A surface rich in charged side chains poses an awkward problem for a binder: it offers little nonpolar area to bury, and each polar group drawn out of water needs a new partner. The site considered here, on the small ribosomal subunit protein bS6 from Clostridia, is a helix and an adjoining strand where glutamates and basic residues surround small hydrophobic patches. The binder is a nanobody. All structures here are computer models, and every effect on binding is predicted from them rather than measured.

Target sequence: MNKYELAMILSPVLDEEGRVEEVAKIQATLERFGAKIEKVDDWGKRKLAYEIKKVNEGFYSFTAFEAPADAPAEIESRMRIMENVLRYLIIRKEA

Starting nanobody: QVQLVESGGGLVQPGRSLRLSCAASGYTLSTNTVAWYRQAPGKQRELVASITVSGVTLYADSVKGRFTISRDNGKNTVYLQMNSLKPEDTAVYYCNVVLEDYWGQGTQVTVSS

The predicted pose of the binder on its target:
Amino acid sequence: MNKYELAMILSPVLDEEGRVEEVAKIQATLERFGAKIEKVDDWGKRKLAYEIKKVNEGFYSFTAFEAPADAPAEIESRMRIMENVLRYLIIRKEA
Amino acid sequence: QVQLVESGGGLVQPGRSLRLSCAASGYTLSTNTVAWYRQAPGKQRELVASITVSGVTLYADSVKGRFTISRDNGKNTVYLQMNSLKPEDTAVYYCNVVLEDYWGQGTQVTVSS
């Protein structure tokens, strides 16, 4: 089990209800690949440094989790195809 | 087959409390994220609360501080404690296993004076 952080930016076209639902789906996805979620830190809507998919704002969220070493690749493959995720990055943290 | 059965709904006055239950058969809830949704007449279904395997909870802003989701893995059941109910909370409440298409039939909650 390694420590990771998922940084993600969600589409600003989601209303509050849609955003909460998207976060729930992403959390469930993490756990499906063996993650144990430790902390979620939502930063709210922020202006992007550059335009992504024709928008210049997005909702930033950071999720700390532990998972097997092969989980990040599986999680990234799933997140790559989610329409409402503008950007994602998984960083390994030192244990 | 998989069945999710919601219960605990009813007609209550504003300010009162209800506790909803979601019991599963043919499926283990403890290894999945479970959510409560609600749908009021003429509106789209909206997520109200969810609880992950790790115990992380999410709530819609409209219910934060009033509703609490919890689970009892020994009974294969998830609960929604609804306090300080408002007329705006009137809806059919459903439980759902997130990422799966498993839904119950729902339980009606009506908050009216």

Residues are numbered sequentially along each chain, not by an antibody scheme. At the outset, the binder's CDR1 and CDR3 lie against the target helix around Ala28 and Arg32, CDR2 spans the helix and the strand at Ile37, and the framework meets the target's Glu16, Glu17 and Glu21. Each variant is built on the best design so far, the incumbent, and compared with it.

The first variant pairs Thr33Ser in CDR1 with Val56Ile in CDR2. The threonine rests on the target's Ala28, and the valine on its Ile37. The variant is predicted to outperform the starting design and becomes the incumbent. Ser33 keeps the Ala28 contact and adds a hydrogen bond to the target's Glu31, while Ile56 stays on Ile37. A less hindered hydroxyl and a larger nonpolar group could each help, but their contributions cannot be separated.

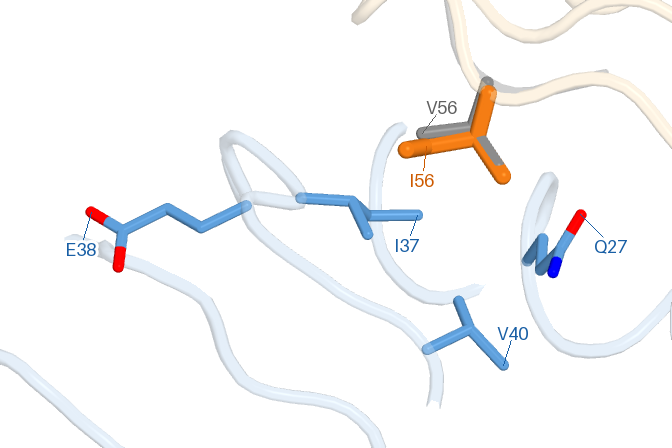
Val56Ile, with the old side chain in gray, the new one in orange and the target's Gln27, Ile37, Glu38 and Val40 in blue. These views use one predicted model apiece and draw its polar contacts as dashes; some don't hold up in repeat predictions, and the text doesn't count them.

Leu58Asn replaces a CDR2 leucine lying against the target's Val23, Ala24 and Gln27. The predicted consequence is roughly preserved binding, and the incumbent stands. Asn58 forms a hydrogen bond to Gln27, while the binder's Ser33 loses its contacts with Ala28 and Glu31. The new bond may approximately offset what is given up.

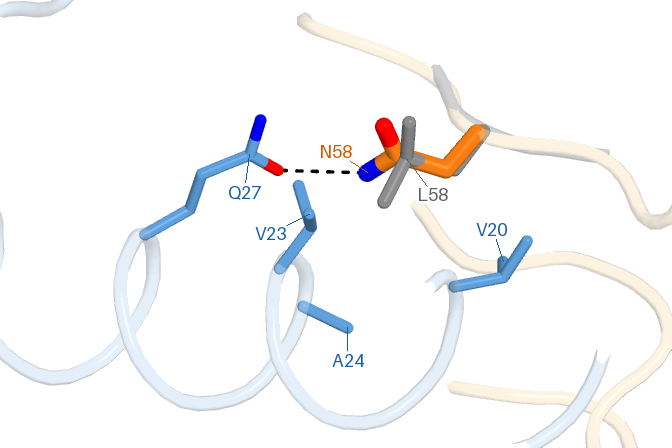
Leu58Asn beside the target's Val20, Val23, Ala24 and Gln27.

Thr52Arg, Val53Lys, Ile56Asn and Leu58Tyr rework CDR2 together. Thr52 touches the target's Gln27 and, like the backbone of Val53, hydrogen-bonds to its Glu31; Ile56 covers Ile37, and Leu58 lies on the helix. These swaps are expected to leave the nanobody a far weaker binder. No reliable bound arrangement emerges, so new contacts cannot be assigned. Positive charges might seem suited to Glu31, but crowding or lost hydrophobic contact could outweigh the attraction.

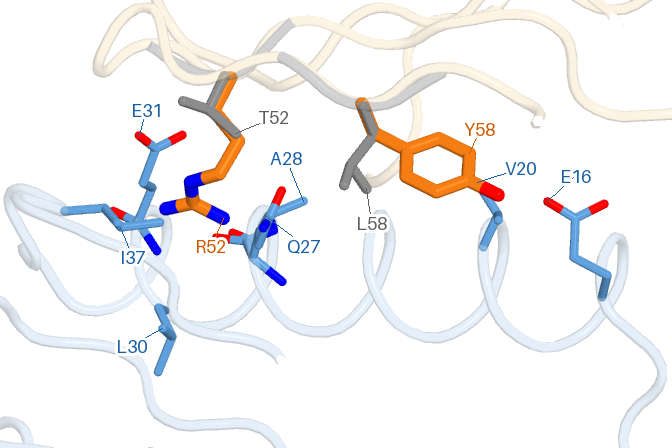
Thr52Arg and Leu58Tyr laid onto the incumbent's pose, near the target's Val20, Gln27, Glu31 and Ile37.

Val53Gly removes a CDR2 side chain that leans on the target's Glu31, at a position whose backbone bonds to the same glutamate. In the model this variant outperforms the incumbent, and the swap is kept. The backbone bond survives. The binder also gains backbone hydrogen bonds from Ser33 to Glu31 and from Leu99 to the target's Arg32, and its Ser54 settles against the target's Lys36. In exchange, Thr52 and the Ser54 backbone let go of Glu31. Glycine's small size and flexibility probably allow the loops to seat more comfortably.

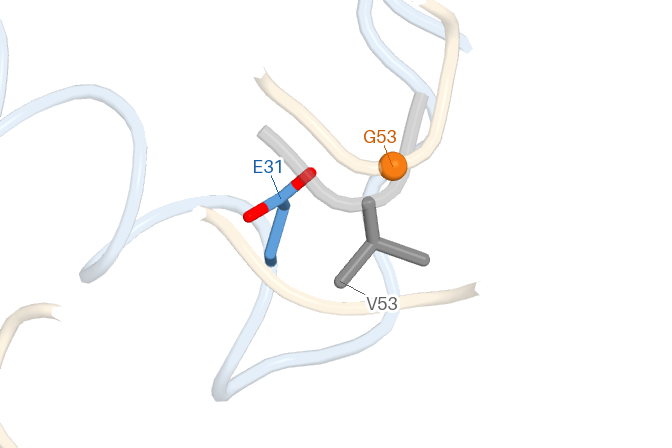
Val53Gly next to the target's Glu31.

The next variant combines Thr31Gly and Asn32Lys in CDR1 with Leu58Asn and Tyr59Phe in CDR2. In the incumbent, both CDR1 residues only graze the target's Glu31, Tyr59 brushes its Val20, and Leu58 still covers Val23, Ala24 and Gln27. The computed consequence is strengthened binding, and all four swaps are carried forward. Asn58 again bonds to Gln27, this time with the Ser33 contacts intact, while the other three residues remain peripheral. Since Leu58Asn alone was neutral earlier, the gain may depend on its companions or on the changed background; the contacts do not settle which.

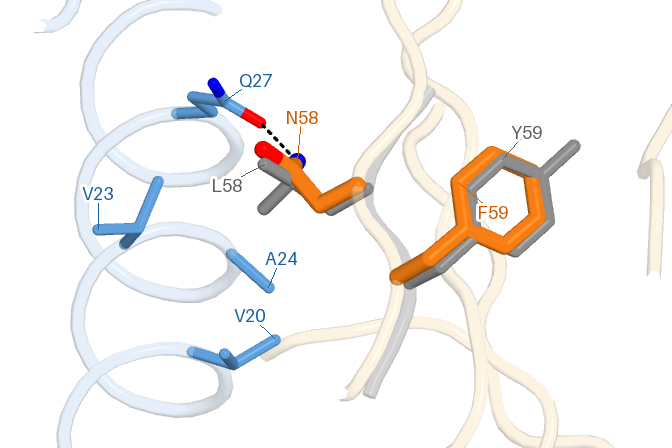
Leu58Asn and Tyr59Phe with the target's Val20, Val23, Ala24 and Gln27.

Ser33Lys and Val98Pro alter two residues that meet the target's Ala28. The serine also bonds to Glu31, and the CDR3 valine also touches the target's Lys25. This pair is predicted to underperform the incumbent by a wide margin, and the model cannot place it with confidence. Lysine may be too long for the serine's space, and proline may distort CDR3.

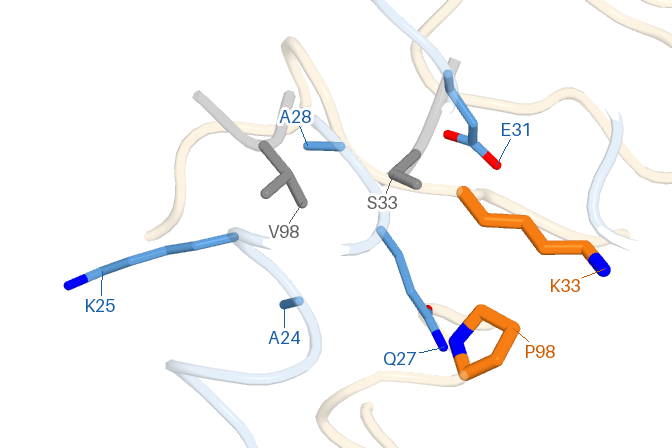
Ser33Lys and Val98Pro near the target's Lys25, Ala28 and Glu31.

Ser33Asp, Ser54Gly, Ile56Pro and Phe59Trp come as a set. Ser33 bonds to the target's Glu31, Ser54 bonds to the backbone of its Ile37, Ile56 rests on that same residue, and Phe59 skims Glu16 and Val20. The modelled result is greatly weakened binding, with no dependable complex to inspect. Plausible causes include a carboxylate facing Glu31 and a CDR2 backbone reshaped by glycine and proline.

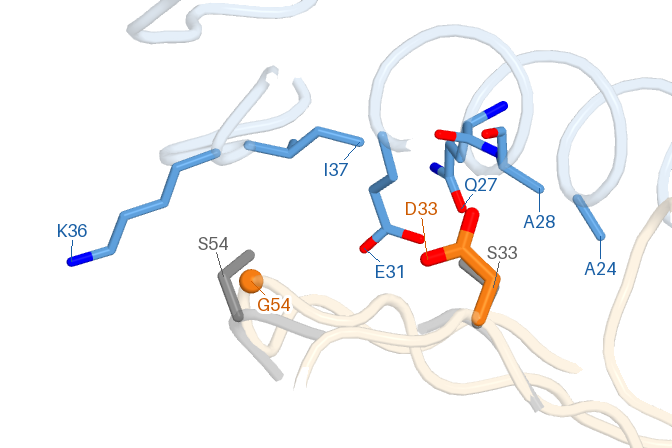
Ser33Asp and Ser54Gly laid onto the incumbent's pose, with the target's Ala28, Glu31, Lys36 and Ile37.

Ser54Gln and Ile56Tyr enlarge the two residues that meet the target strand at Lys36 and Ile37. By prediction, they leave the nanobody a much weaker binder. Locally the contacts look richer: Gln54 bonds to the target's Glu31 and the backbone of Ala35 and Ile37, and Tyr56 reaches Gln27, Ile37 and Val40. Elsewhere, however, the binder's Ser33 loses its backbone bond to Glu31, Thr52 leaves Gln27, and Leu99 leaves the target's Thr29. The added bulk may win contacts at the strand by disturbing the fit along the helix.

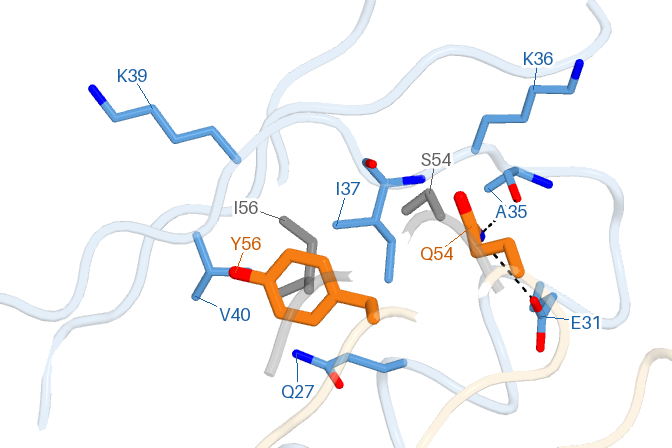
Ile56Tyr and Ser54Gln among the target's Gln27, Glu31, Ala35, Lys36, Ile37 and Val40.

Val98Asp puts a carboxylate where the CDR3 valine lies on the target's Lys25 and Ala28. The variant is computed to fall far short of the incumbent. Asp98 makes only glancing contact with Ala28 and Arg32 and forms no salt bridge to Lys25. In the framework, Glu46 slips off the target's Glu17 and Asp61 loses its backbone bond to Glu16. The patch apparently prefers a nonpolar partner, as would suit an alanine methyl and the hydrocarbon stem of a lysine.

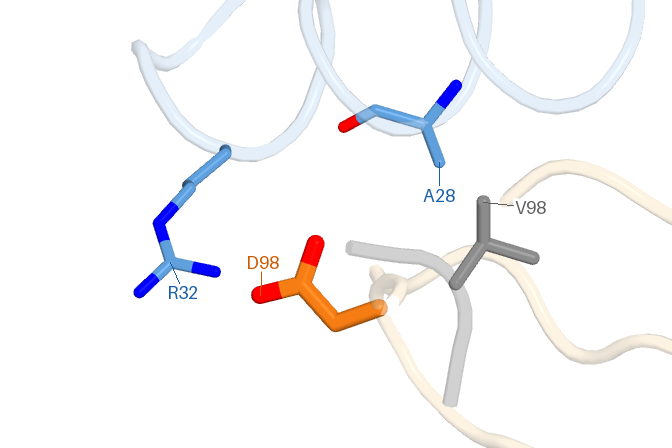
Val98Asp by the target's Ala28 and Arg32, with the old binder laid onto the new pose.

Ser50Asp, Gly53Tyr, Ile56Leu and Phe59Asp all fall in CDR2. Ser50 and Phe59 lightly touch the target helix, Gly53 bonds through its backbone to Glu31, and Ile56 sits on Ile37. The expected consequence is severely weakened binding, and the bound geometry is uncertain. Two more acids near an acidic helix, or a ring in place of the glycine, could be responsible.

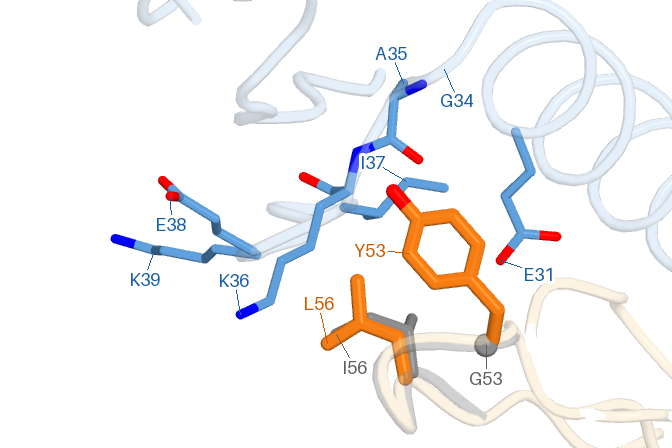
Ile56Leu and Gly53Tyr laid onto the incumbent's pose, near the target's Glu31, Lys36 and Ile37.

Gly53Arg and Ile56Thr change the CDR2 contacts with the target's Glu31 and Ile37, while Val98Asn and Leu99Gln replace the CDR3 pair that covers its Lys25, Ala28, Thr29 and Arg32. Together they are predicted to make a far weaker binder. No trustworthy pose is found, but making three hydrophobic contacts more polar at once probably sacrifices much of the benefit of burying them.

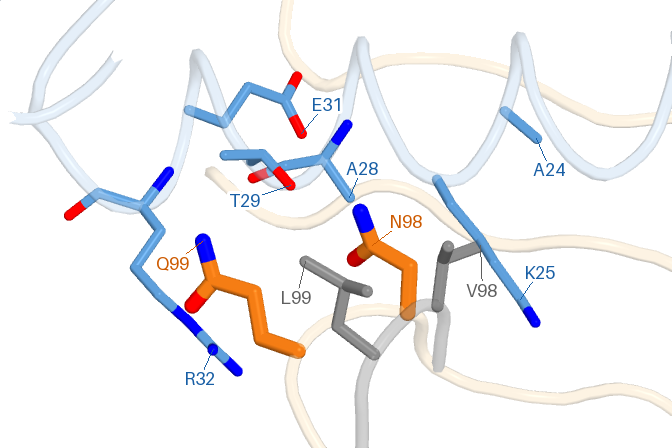
Leu99Gln and Val98Asn laid onto the incumbent's pose, with the target's Lys25, Ala28, Thr29 and Arg32.

Thr52Asp changes a CDR2 threonine that now rests on the target's Gln27. In the model it heavily underperforms the incumbent. Asp52 gives up that contact and lies close to the target's Glu31, and the binder's Asp61 loses its backbone bond to Glu16. Repulsion between the neighbouring carboxylates is the likely cause.

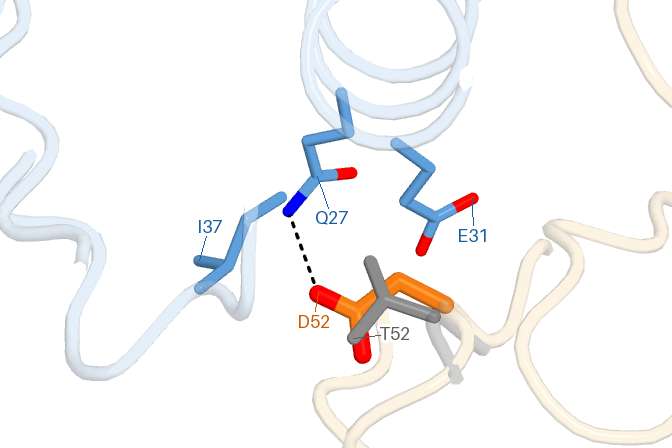
Thr52Asp with the target's Gln27, Glu31 and Ile37.

Asn58Asp turns the amide that bonds to the target's Gln27 into an acid of nearly the same shape. The predicted effect is weakened binding. Asp58 loses the bond, touches the target's Val20 and approaches its Asp42. The binder's Ile56 shifts from Ile37 to Val40, and its Lys64 comes near the target's Arg19. Losing a hydrogen-bond donor while bringing like charges together plausibly accounts for the decline.

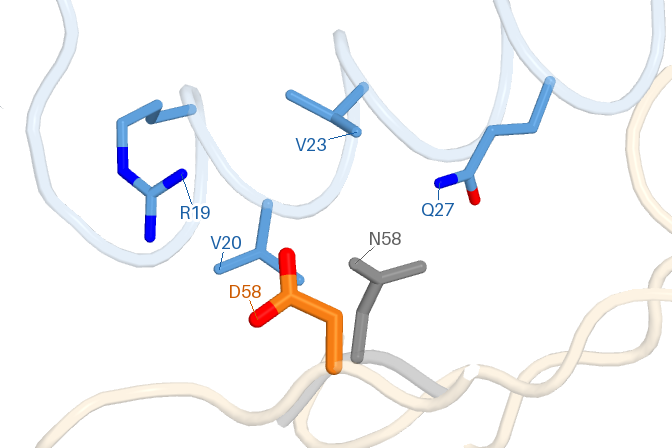
Asn58Asp near the target's Arg19, Val20, Val23 and Gln27.

Ser54Tyr and Phe59Tyr replace the serine that meets the target's Lys36 and Ile37 backbone, and the phenylalanine that skims its Glu16 and Val20. They are expected to leave an about equally good binder, and the incumbent is retained. Tyr54 lies on Lys36 without the bond to Ile37, and Tyr59 stays at the margin. That bond therefore seems dispensable, and size at position 54 alone is unlikely to explain the earlier result with Ser54Gln and Ile56Tyr.

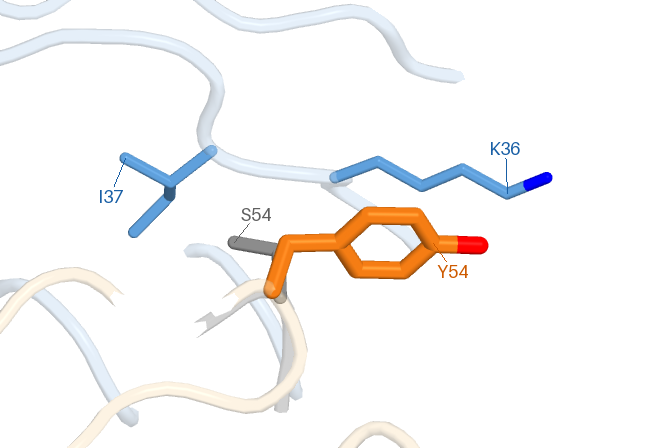
Ser54Tyr beside the target's Lys36 and Ile37.

Gly31Arg, Ser33Arg, Asn58Asp and Val98Trp involve all three loops. The binder's Gly31 grazes the target's Glu31, Ser33 bonds to it, Asn58 bonds to Gln27, and Val98 covers Lys25 and Ala28. The set is computed to trail the incumbent badly, and it yields no credible pose. Asn58Asp was already unfavorable alone, and arginine and tryptophan may overfill the space around Ala28.

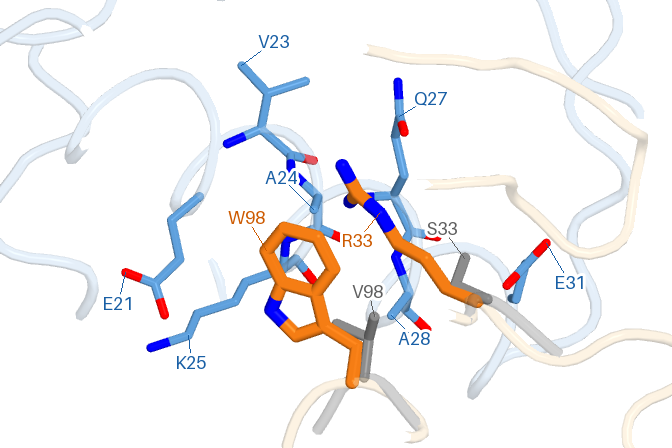
Val98Trp and Ser33Arg laid onto the incumbent's pose, near the target's Ala24, Lys25, Ala28 and Glu31.

Gly31Ser, Ser33Gly, Ile56Pro and Leu99Tyr alter two CDR1 residues by the target's Glu31, the isoleucine on its Ile37, and the leucine that lies along its helix from Lys25 to Arg32. The predicted consequence is sharply weakened binding. The modelled complex is too uncertain to show why, though the missing hydroxyl at 33, the proline at 56 and the ring at 99 are all candidates.

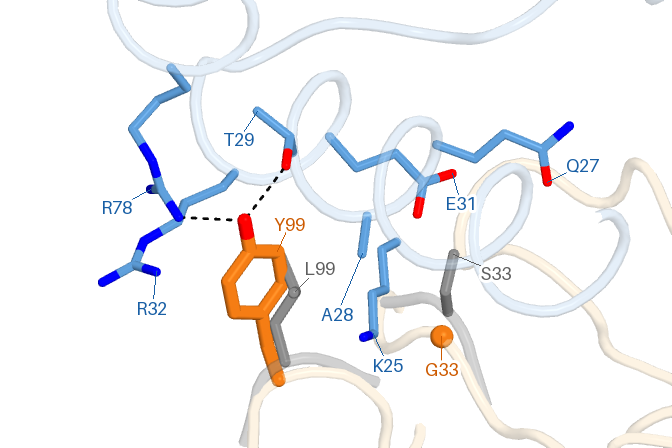
Leu99Tyr and Ser33Gly with the target's Lys25, Ala28, Thr29, Glu31 and Arg32.

The best design overall is thus the fifth variant, which carries Thr31Gly, Asn32Lys, Thr33Ser, Val53Gly, Val56Ile, Leu58Asn and Tyr59Phe. Its interface is modelled with confidence, and it is predicted to bind far better than the starting nanobody.

Final sequence: QVQLVESGGGLVQPGRSLRLSCAASGYTLSGKSVAWYRQAPGKQRELVASITGSGITNFADSVKGRFTISRDNGKNTVYLQMNSLKPEDTAVYYCNVVLEDYWGQGTQVTVSS

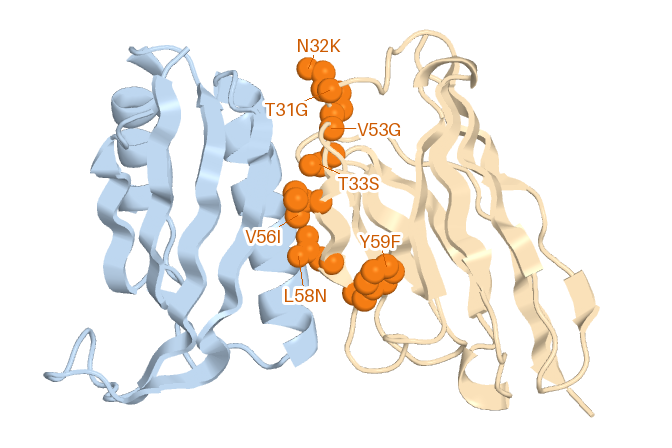
The final complex, with the target in pale blue, the binder in pale orange and the side chains that differ from the start as orange spheres.

The predictions favor a binder that meets the target's Glu31 with backbone groups and small neutral residues: serine at 33 and glycine at 53. They favor aliphatic side chains at 56, against the target's Ile37, and at 98 and 99, over its Lys25 and Ala28. The target's Gln27 is well served by threonine at 52 and asparagine at 58, although leucine at 58 did about as well in a direct comparison. The binder's Glu100 forms a salt bridge to Arg32, and its framework Tyr37 and Leu47 hold Glu21, but these positions were never varied.

Binder positions 54 and 59 appear to allow some latitude, accepting tyrosine together. The clearest thing to avoid is an acid at 52, 58 or 98, where aspartate alone weakens predicted binding. Large residues at 33 or 53, prolines in the contact loops and polar replacements for the aliphatic contacts also look unfavorable, though that evidence comes only from combined swaps.